Side-chain changes in a minibinder against a Geminicoccus VapC toxin

The surface covered by the binder was a patch of loops, neighbouring helices and a piece of strand on a VapC family toxin from a type II toxin-antitoxin system of Geminicoccus. Every structure and binding effect described here was predicted by computation, not measured.

Target sequence: MIPEMQRFLLDTNIVVRWLYQPERIPLDIQDRLRRSVTAPMFSAVTPYELTLKSNIGKLGLDVADLLERLASYGFMELPVRAVHAVEAGRLPLFHRDPFDRLLVAQARIEDCILVTTDTQLAAFDVTVHHVPR

Starting binder sequence: SREAVIREQAALVRALFGGSPLLSRYRLDSLEDFRRAAADFVERSRRTGRAEAFSILWHLMQALDEIE

Predicted complex (target, then binder):
């Protein structure tokens, strides 16, 4: 077995897939995450995005249960700091989703591989591990 | 067999964290040993916020997935 020394930040839909639909994550990506010496991370942006979607009726997910499962499974929260927010605000404007911009900024500053379904995020000069939609 | 899977998973965890004082006092000889260790590390990671505790928990939970 070869340990994976890279650090991973999962975008919101990858977090959800890992917990509820792991078959929608390719096995090679699952294997890299399992081999990661350090716990994979999720951003504090993720519970905000999920709570917002639930509040407007777009998602039937129990966010409190999701957070408990993440903590119990060993996912580490990556807090959002001012430096992340400033970097996100400075990113080129071809992609305007504020959640994605914060995730990219965090991944760049914290030197993480961003695991995502969004091929457009690679344009932000961030290391991306792409998961098909 | 389950016993063989338990031995394999214990070896994997020890290969990564066998030198860690956080893990050194835990047995990993049975499913119940893994459950006890995982439960302890949920609390330790929450209480301390330490990256190593989260990383050990990550691997204990993956081991439990393979055993169960």
């Amino acid at each position: 077995m070869i340990p994976e020394m890279q650090r991973f930040l999962l975008d919101t839909n990858i977090v959800v897939r890992w917990l509820y639909q792991p078959e929608r994550i390719p096995l090679d990506i699952q294997d890299r995450l399992r081999r990661s010496v350090t716990a994979p991370m999720f951003s504090a942006v993720t519970p905000y995005e999920l709570t917002l979607k639930s509040n407007i009726g777009k998602l039937g997910l129990d966010v409190a249960d999701l957070l408990e499962r993440l903590a119990s499974y060993g996912f580490m929260e990556l807090p959002v700091r001012a430096v992340h927010a400033v970097e996100a605000g400075r990113l080129p404007l071809f992609h305007r989703d504020p959640f994605d911009r914060l995730l990219v900024a965090q991944a760049r500053i914290e030197d993480c591989i961003l695991v995502t379904t969004d091929t457009q995020l690679a344009a932000f000069d961030v290391t991306v591990h792409h998961v098909p939609r | 067999s389950r016993e063989a899977v338990i031995r394999e998973q214990a070896a994997l965890v020890r290969a990564l964290f066998g030198g860690s004082p956080l893990l050194s006092r835990y047995r990993l000889d049975s499913l119940e040993d893994f459950r006890r260790a995982a439960a302890d590390f949920v609390e330790r990671s929450r209480r301390t916020g330490r990256a190593e505790a989260f990383s050990i928990l990550w691997h204990l939970m993956q081991a439990l997935d393979e055993i169960e």

The 68-residue binder met the target mainly through its third helix. Each mutant was built on the running best, initially this starting design, and every change was to the binder.

Mutant 1. With serine 55 changed to glycine and tryptophan 58 to phenylalanine, affinity in silico fell far below the running best. No reliable binding pose emerged. Both third-helix residues had hydrogen-bonded to target backbone, Ser55 at Ala39 and Trp58 at Leu33, and neither replacement side chain could do so.

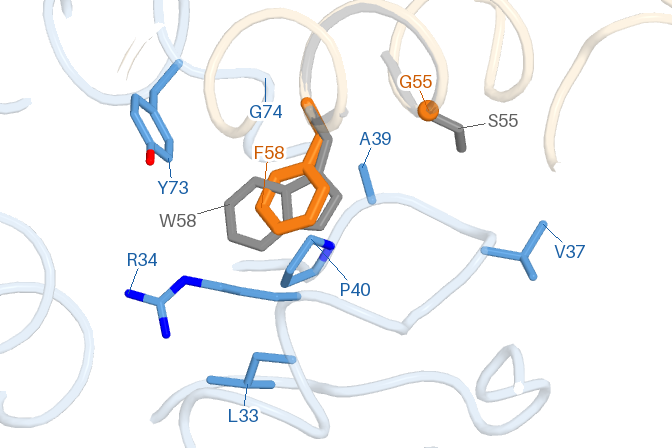
Tryptophan 58 to phenylalanine and serine 55 to glycine, overlaid on the earlier pose near target Leu33 and Ala39, with old side chains gray, new ones orange and target residues blue. The close-ups each come from a single predicted structure, whose polar contacts are dashed; the text follows the consensus of the predictions, so the two can differ.

Mutant 2. With valine 42 changed to glutamate and histidine 59 to tyrosine, predicted binding was far weaker. Second-helix Val42 had rested against target Ser72, and third-helix His59 had hydrogen-bonded to the target's Ser36 backbone. The mutant could not be placed confidently, leaving the cause open.

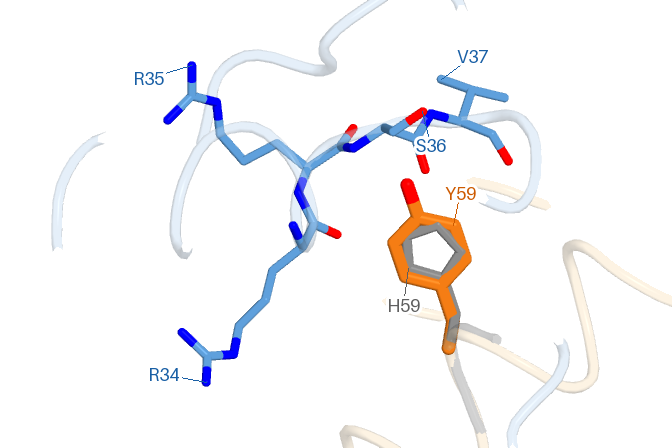
Histidine 59 to tyrosine, overlaid on the earlier pose near target Arg34 and Ser36.

Mutant 3. Changing serine 55 to phenylalanine and glutamine 62 to glutamate put computed affinity far behind. No dependable pose was found. Third-helix Gln62 had lain against target Arg34, which might welcome an acid, but a ring may not have fitted where Ser55 met target Thr38.

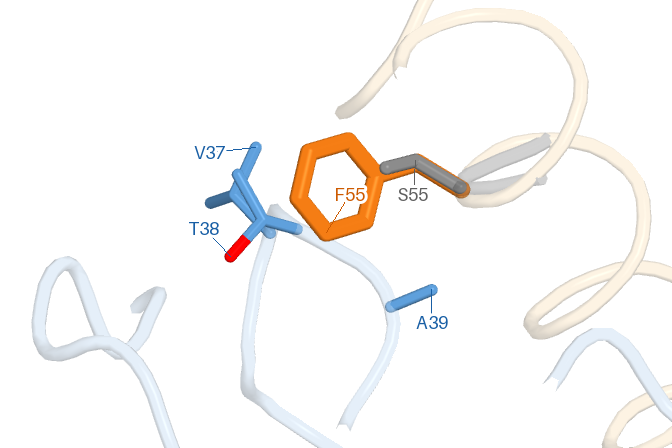
Serine 55 to phenylalanine, overlaid on the earlier pose near target Thr38 and Ala39.

Mutant 4. Carrying leucine 12 to phenylalanine, leucine 16 to glutamine and phenylalanine 54 to arginine, the binder was predicted to bind far worse. In the first helix, Phe12 reached target Arg35, while position 16 still grazed target Val37. Third-helix Arg54 kept its predecessor's contacts with target Gly74, Phe75 and Met76 and added a hydrogen bond to the Ala71 backbone. These contacts did not explain the loss.

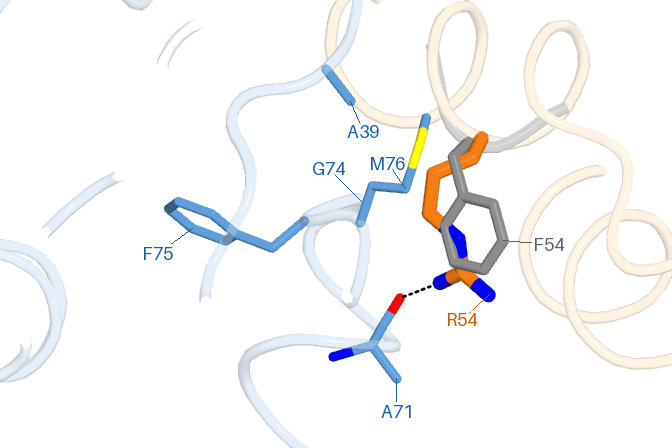
Phenylalanine 54 to arginine, beside target Ala71, Gly74, Phe75 and Met76.

Mutant 5. Valine 42 to tryptophan, phenylalanine 54 to alanine and aspartate 65 to glutamate made the binder inferior in modelled binding. Trp42 still touched target Ser72, but Ala54 reached only target Met76. Third-helix Glu65 traded the aspartate's hydrogen bond with target Tyr73 for a salt bridge to Arg34, apparently insufficient compensation.

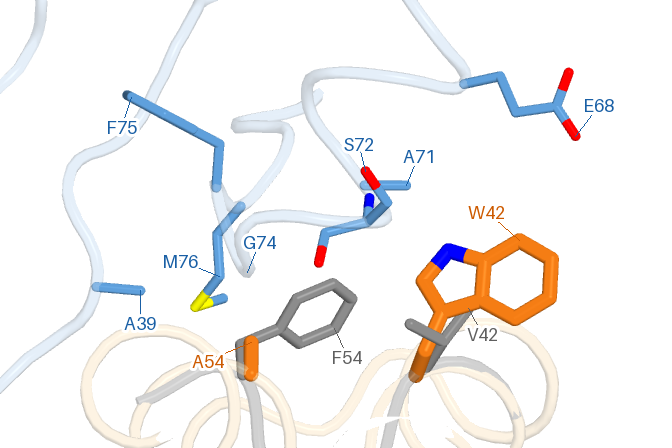
Phenylalanine 54 to alanine and valine 42 to tryptophan, beside target Ser72 and Met76.

Mutant 6. With arginine 46 changed to lysine and phenylalanine 54 to leucine, predicted affinity declined. Second-helix position 46 had no lasting contact either way. The smaller Leu54 lost target Phe75, and Ser55 lost target Thr38, suggesting a looser fit.

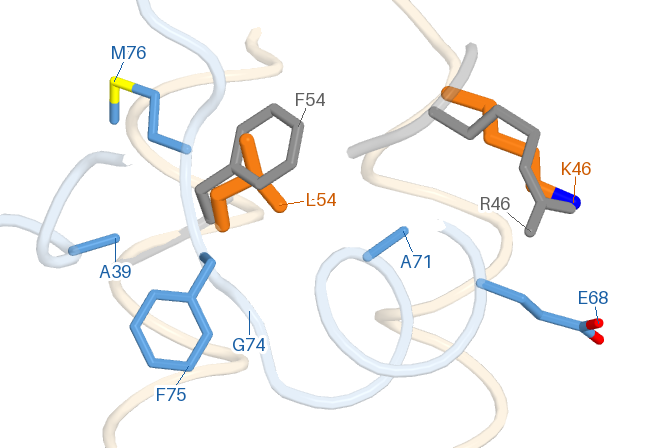
Phenylalanine 54 to leucine and arginine 46 to lysine, near target Gly74, Phe75 and Met76.

Mutant 7. With phenylalanine 17 changed to tryptophan and arginine 46 to tyrosine, the binder was expected to bind worse. First-helix Trp17 pressed on target Val37, previously just brushed, Tyr46 reached target Ala71, and His59 gained a hydrogen bond to the target's Val37 backbone. The added contacts left the decline unexplained.

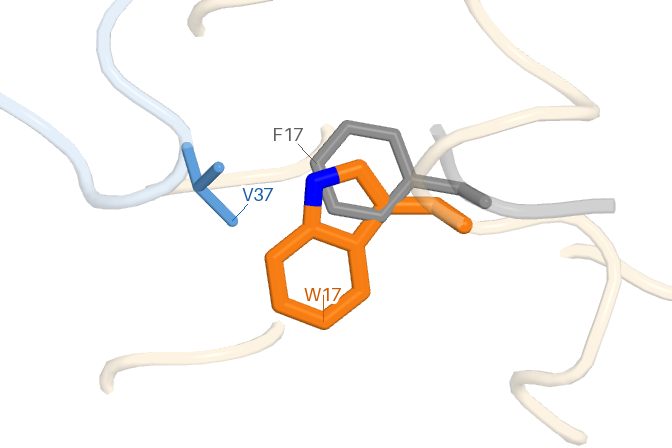
Phenylalanine 17 to tryptophan, beside target Val37.

Mutant 8. Changing serine 55 to tyrosine, histidine 59 to proline and aspartate 65 to serine left computed affinity far behind. No trustworthy pose remained. Three hydrogen-bonding residues, facing target Ala39, Ser36 and Tyr73, had been replaced, and proline may have disrupted the third helix.

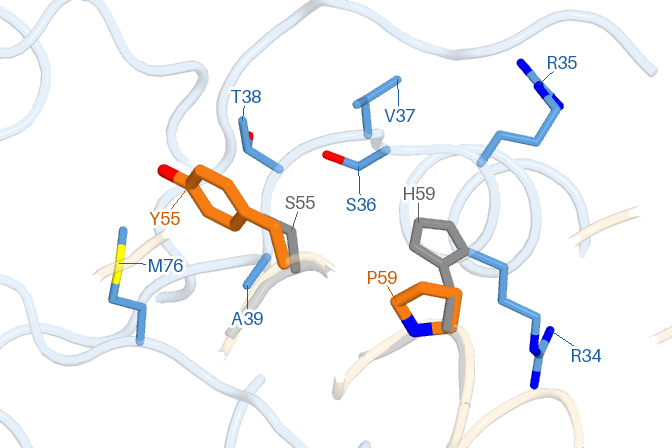
Serine 55 to tyrosine and histidine 59 to proline, overlaid on the earlier pose near target Ser36 and Ala39.

Mutant 9. Carrying leucine 12 to valine and valine 42 to arginine, the binder was predicted to bind better. Val12 merely skimmed target Met1. Arg42 kept the contact with target Ser72 and also hydrogen-bonded to its backbone, a likely source of the gain, since arginine's long side chain can reach backbone carbonyls. Both changes entered the running best.

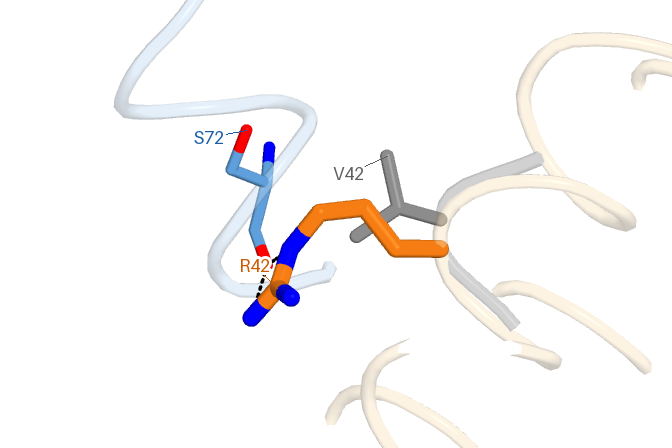
Valine 42 to arginine, beside target Ser72.

Mutant 10. Phenylalanine 17 to leucine and serine 55 to proline made the binder far inferior in predicted binding. Its position on the target became uncertain. Phe17 now lay against target Val37 in the running best, and leucine offered less surface, while proline removed the Ser55 hydroxyl and could distort the helix.

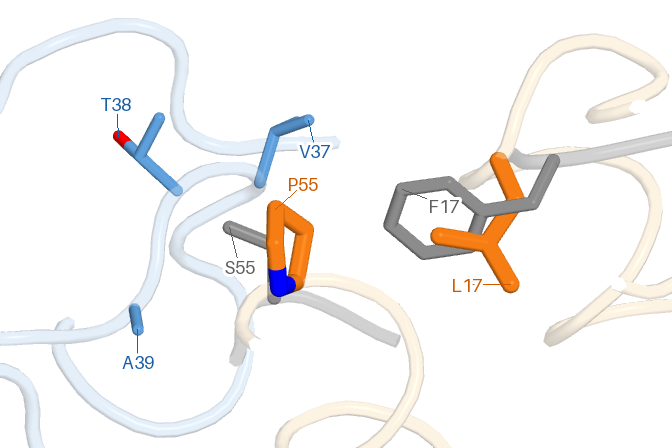
Serine 55 to proline and phenylalanine 17 to leucine, overlaid on the earlier pose near target Val37 and Ala39.

Mutant 11. With phenylalanine 17 changed to tyrosine and methionine 61 to phenylalanine, affinity in silico dropped sharply. Tyr17 hydrogen-bonded to the target's Val37 backbone, and third-helix Phe61 met target Tyr73 as methionine had. Arg42 lost its hydrogen bond, perhaps because the larger side chains altered the fit.

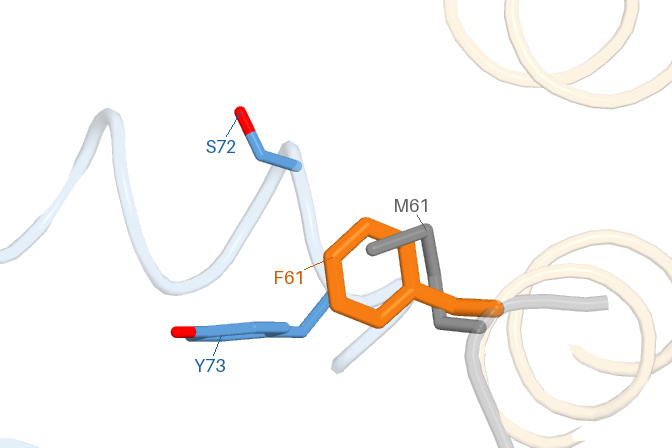
Methionine 61 to phenylalanine, beside target Ser72 and Tyr73.

Mutant 12. With arginine 42 changed to leucine and tryptophan 58 to phenylalanine, modelled binding was much poorer. The binder shifted, and Leu42 touched target Ser72 without a hydrogen bond. Phe58 kept target Trp18, Pro40 and Tyr73 and gained Gly74, but lost Leu33, Arg34, Ala39 and Phe75. Neither change could be blamed alone.

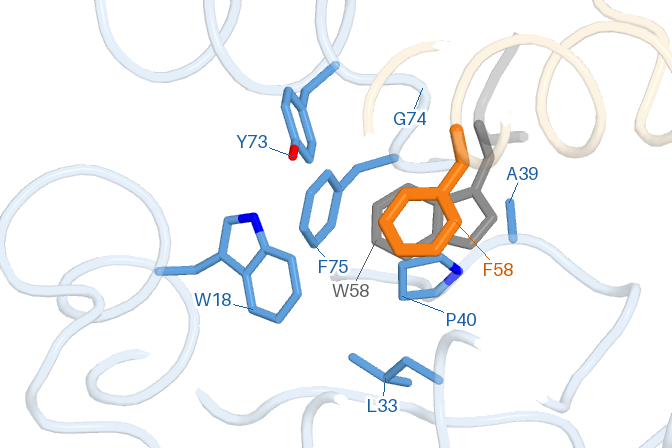
Tryptophan 58 to phenylalanine, among target Trp18, Leu33, Pro40 and Tyr73.

Mutant 13. Changing arginine 42 to leucine and methionine 61 to glutamate put predicted affinity far behind. No convincing pose was obtained. Leucine could not hydrogen-bond to target Ser72, and glutamate placed a charge where methionine had covered target Tyr73.

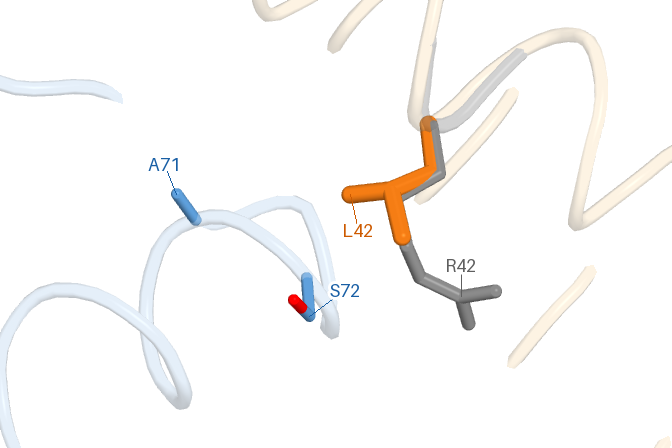
Arginine 42 to leucine, overlaid on the earlier pose near target Ala71 and Ser72.

Mutant 14. Carrying valine 12 to leucine, leucine 16 to phenylalanine and serine 55 to threonine, the binder was computed to bind worse. Leu12 sat more firmly on target Met1, and position 16 kept target Pro3 while exchanging Met1 for Arg35 and Val37. Thr55 preserved serine's contacts, so no clear cause appeared.

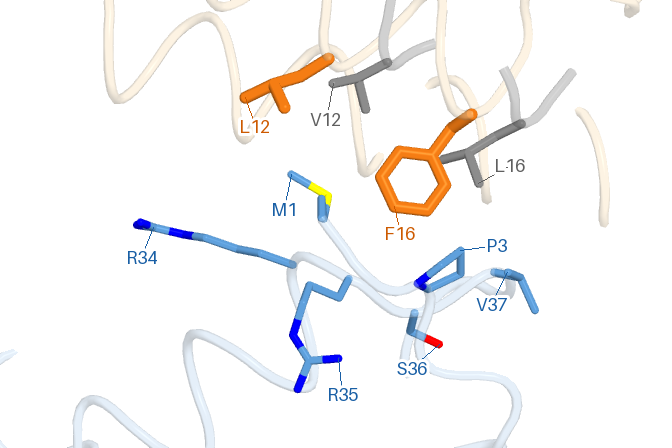
Leucine 16 to phenylalanine and valine 12 to leucine, near target Met1, Pro3 and Val37.

Mutant 15. Valine 5 to arginine, arginine 25 to proline and tryptophan 58 to phenylalanine made the binder superior in predicted binding. First-helix position 5 and loop position 25 made no lasting target contact, though they could have acted through the fold. Unlike in mutant 12, Phe58 retained target Leu33 and Phe75, perhaps helped by Arg42 holding the pose. Ser55 and His59 gained hydrogen bonds to target backbone at Val37 and Leu33, while Gln62 left target Arg34. All three changes were kept.

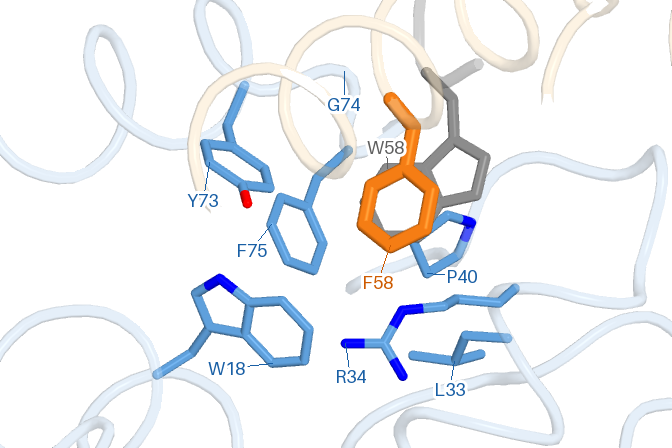
Tryptophan 58 to phenylalanine, among target Trp18, Leu33, Tyr73 and Phe75.

Mutant 16. With arginine 42 changed to phenylalanine and phenylalanine 58 to tryptophan, affinity in silico declined steeply. Trp58 recovered its hydrogen bond to target Leu33. Phe42 touched target Ala71 and Ser72 without one, however, and Leu16 lost target Pro3 and Val37, losses that may have outweighed the recovery.

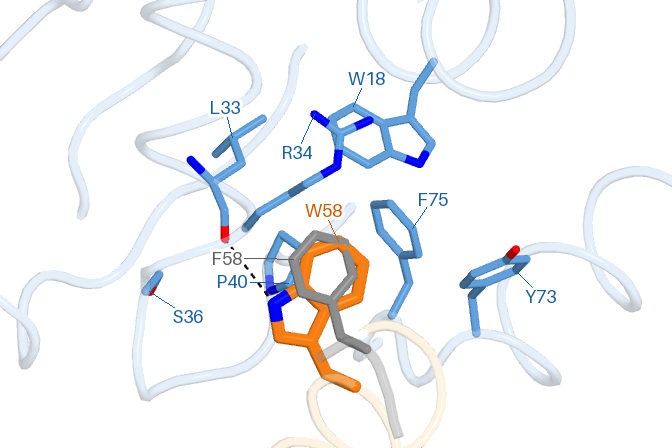
Phenylalanine 58 to tryptophan, among target Trp18, Leu33 and Arg34.

Mutant 17. With serine 55 changed to isoleucine and phenylalanine 58 to tyrosine, the binder was expected to bind far worse. Tyr58 kept the ring's contacts and added target Ala39. Ile55 lay against target Val37 and Thr38 without serine's hydrogen bonds. Phe54 lost target Phe75 and His59 switched backbone partners, suggesting crowding.

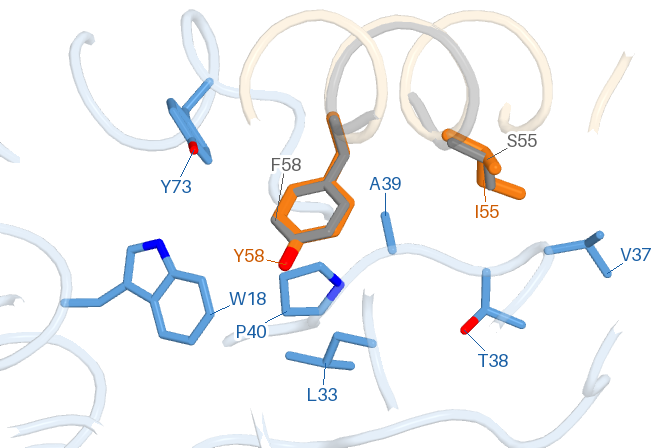
Phenylalanine 58 to tyrosine and serine 55 to isoleucine, near target Val37, Thr38 and Ala39.

Mutant 18. Changing phenylalanine 54 to histidine and serine 55 to glycine put computed affinity ahead. His54 kept a ring against target Met76 and hydrogen-bonded to the Gly74 and Phe75 backbone, which phenylalanine could only lie against. Gly55 gave up serine's hydrogen bonds and only lightly touched the target loop, possibly making room, as Phe58 gained target Ala39. Both changes were kept, so the Gly55 and Phe58 pair of mutant 1 was tolerated in this new setting.

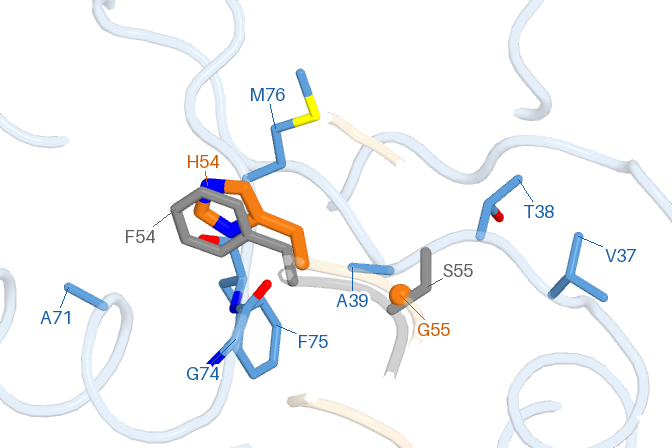
Phenylalanine 54 to histidine and serine 55 to glycine, near target Ala39, Gly74, Phe75 and Met76.

Mutant 19. Carrying arginine 42 to alanine and aspartate 65 to glutamate, the binder was predicted to bind worse. Ala42 no longer reached target Ser72. Glu65 still hydrogen-bonded to target Tyr73, but Phe58 lost contact with that residue and Gln62 lost its hydrogen bond to it, which probably loosened this edge.

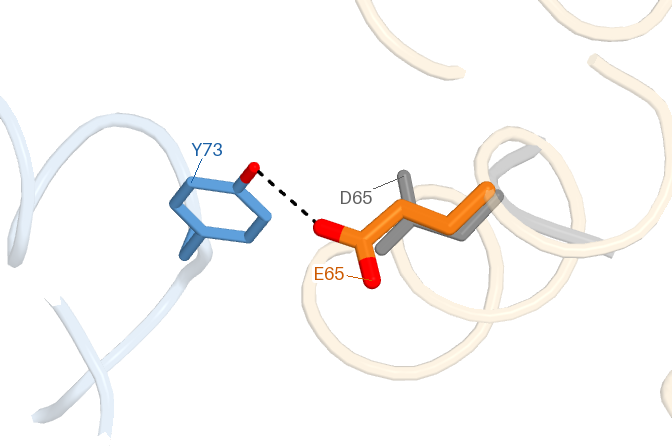
Aspartate 65 to glutamate, beside target Tyr73.

Mutant 18 was the best design overall, with a confidently modelled interface and predicted binding far better than the start. It combined Arg5, Val12, Pro25, Arg42, His54, Gly55 and Phe58.

Final binder sequence: SREARIREQAAVVRALFGGSPLLSPYRLDSLEDFRRAAADFRERSRRTGRAEAHGILFHLMQALDEIE

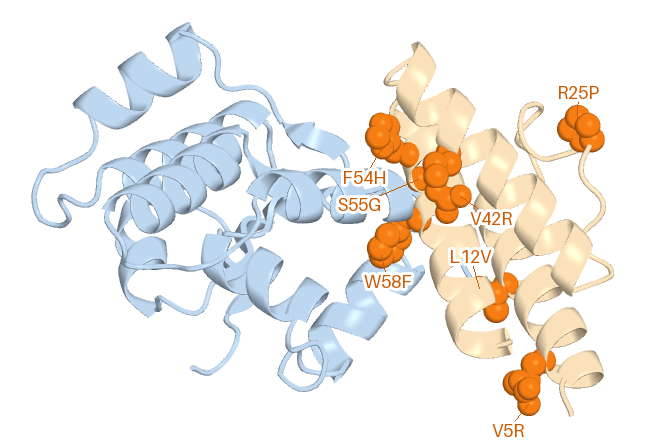
The final complex, with the target pale blue, the binder pale orange and side chains differing from the start as orange spheres.

The predictions favored an aromatic anchor surrounded by hydrogen bonds to target backbone, although no change was tested alone. Binder position 58 suited phenylalanine, given the right neighbours, among target Trp18, Leu33, Ala39, Pro40, Tyr73 and Phe75. The favored backbone partners were arginine at 42 for target Ser72, histidine at 54 for Gly74 and Phe75, and histidine at 59 for Ser36. Position 55 suited glycine or serine. Binder Leu57, Met61, Gln62 and Asp65 enclosed target Tyr73, Leu16 and Phe17 covered target Val37, and Glu66 paired with target Arg34.

The predictions argued against bulk at 55, proline in the third helix, and replacing Arg42, Phe17 or Met61 with the residues tried. Extra contacts alone did not ensure better predicted binding.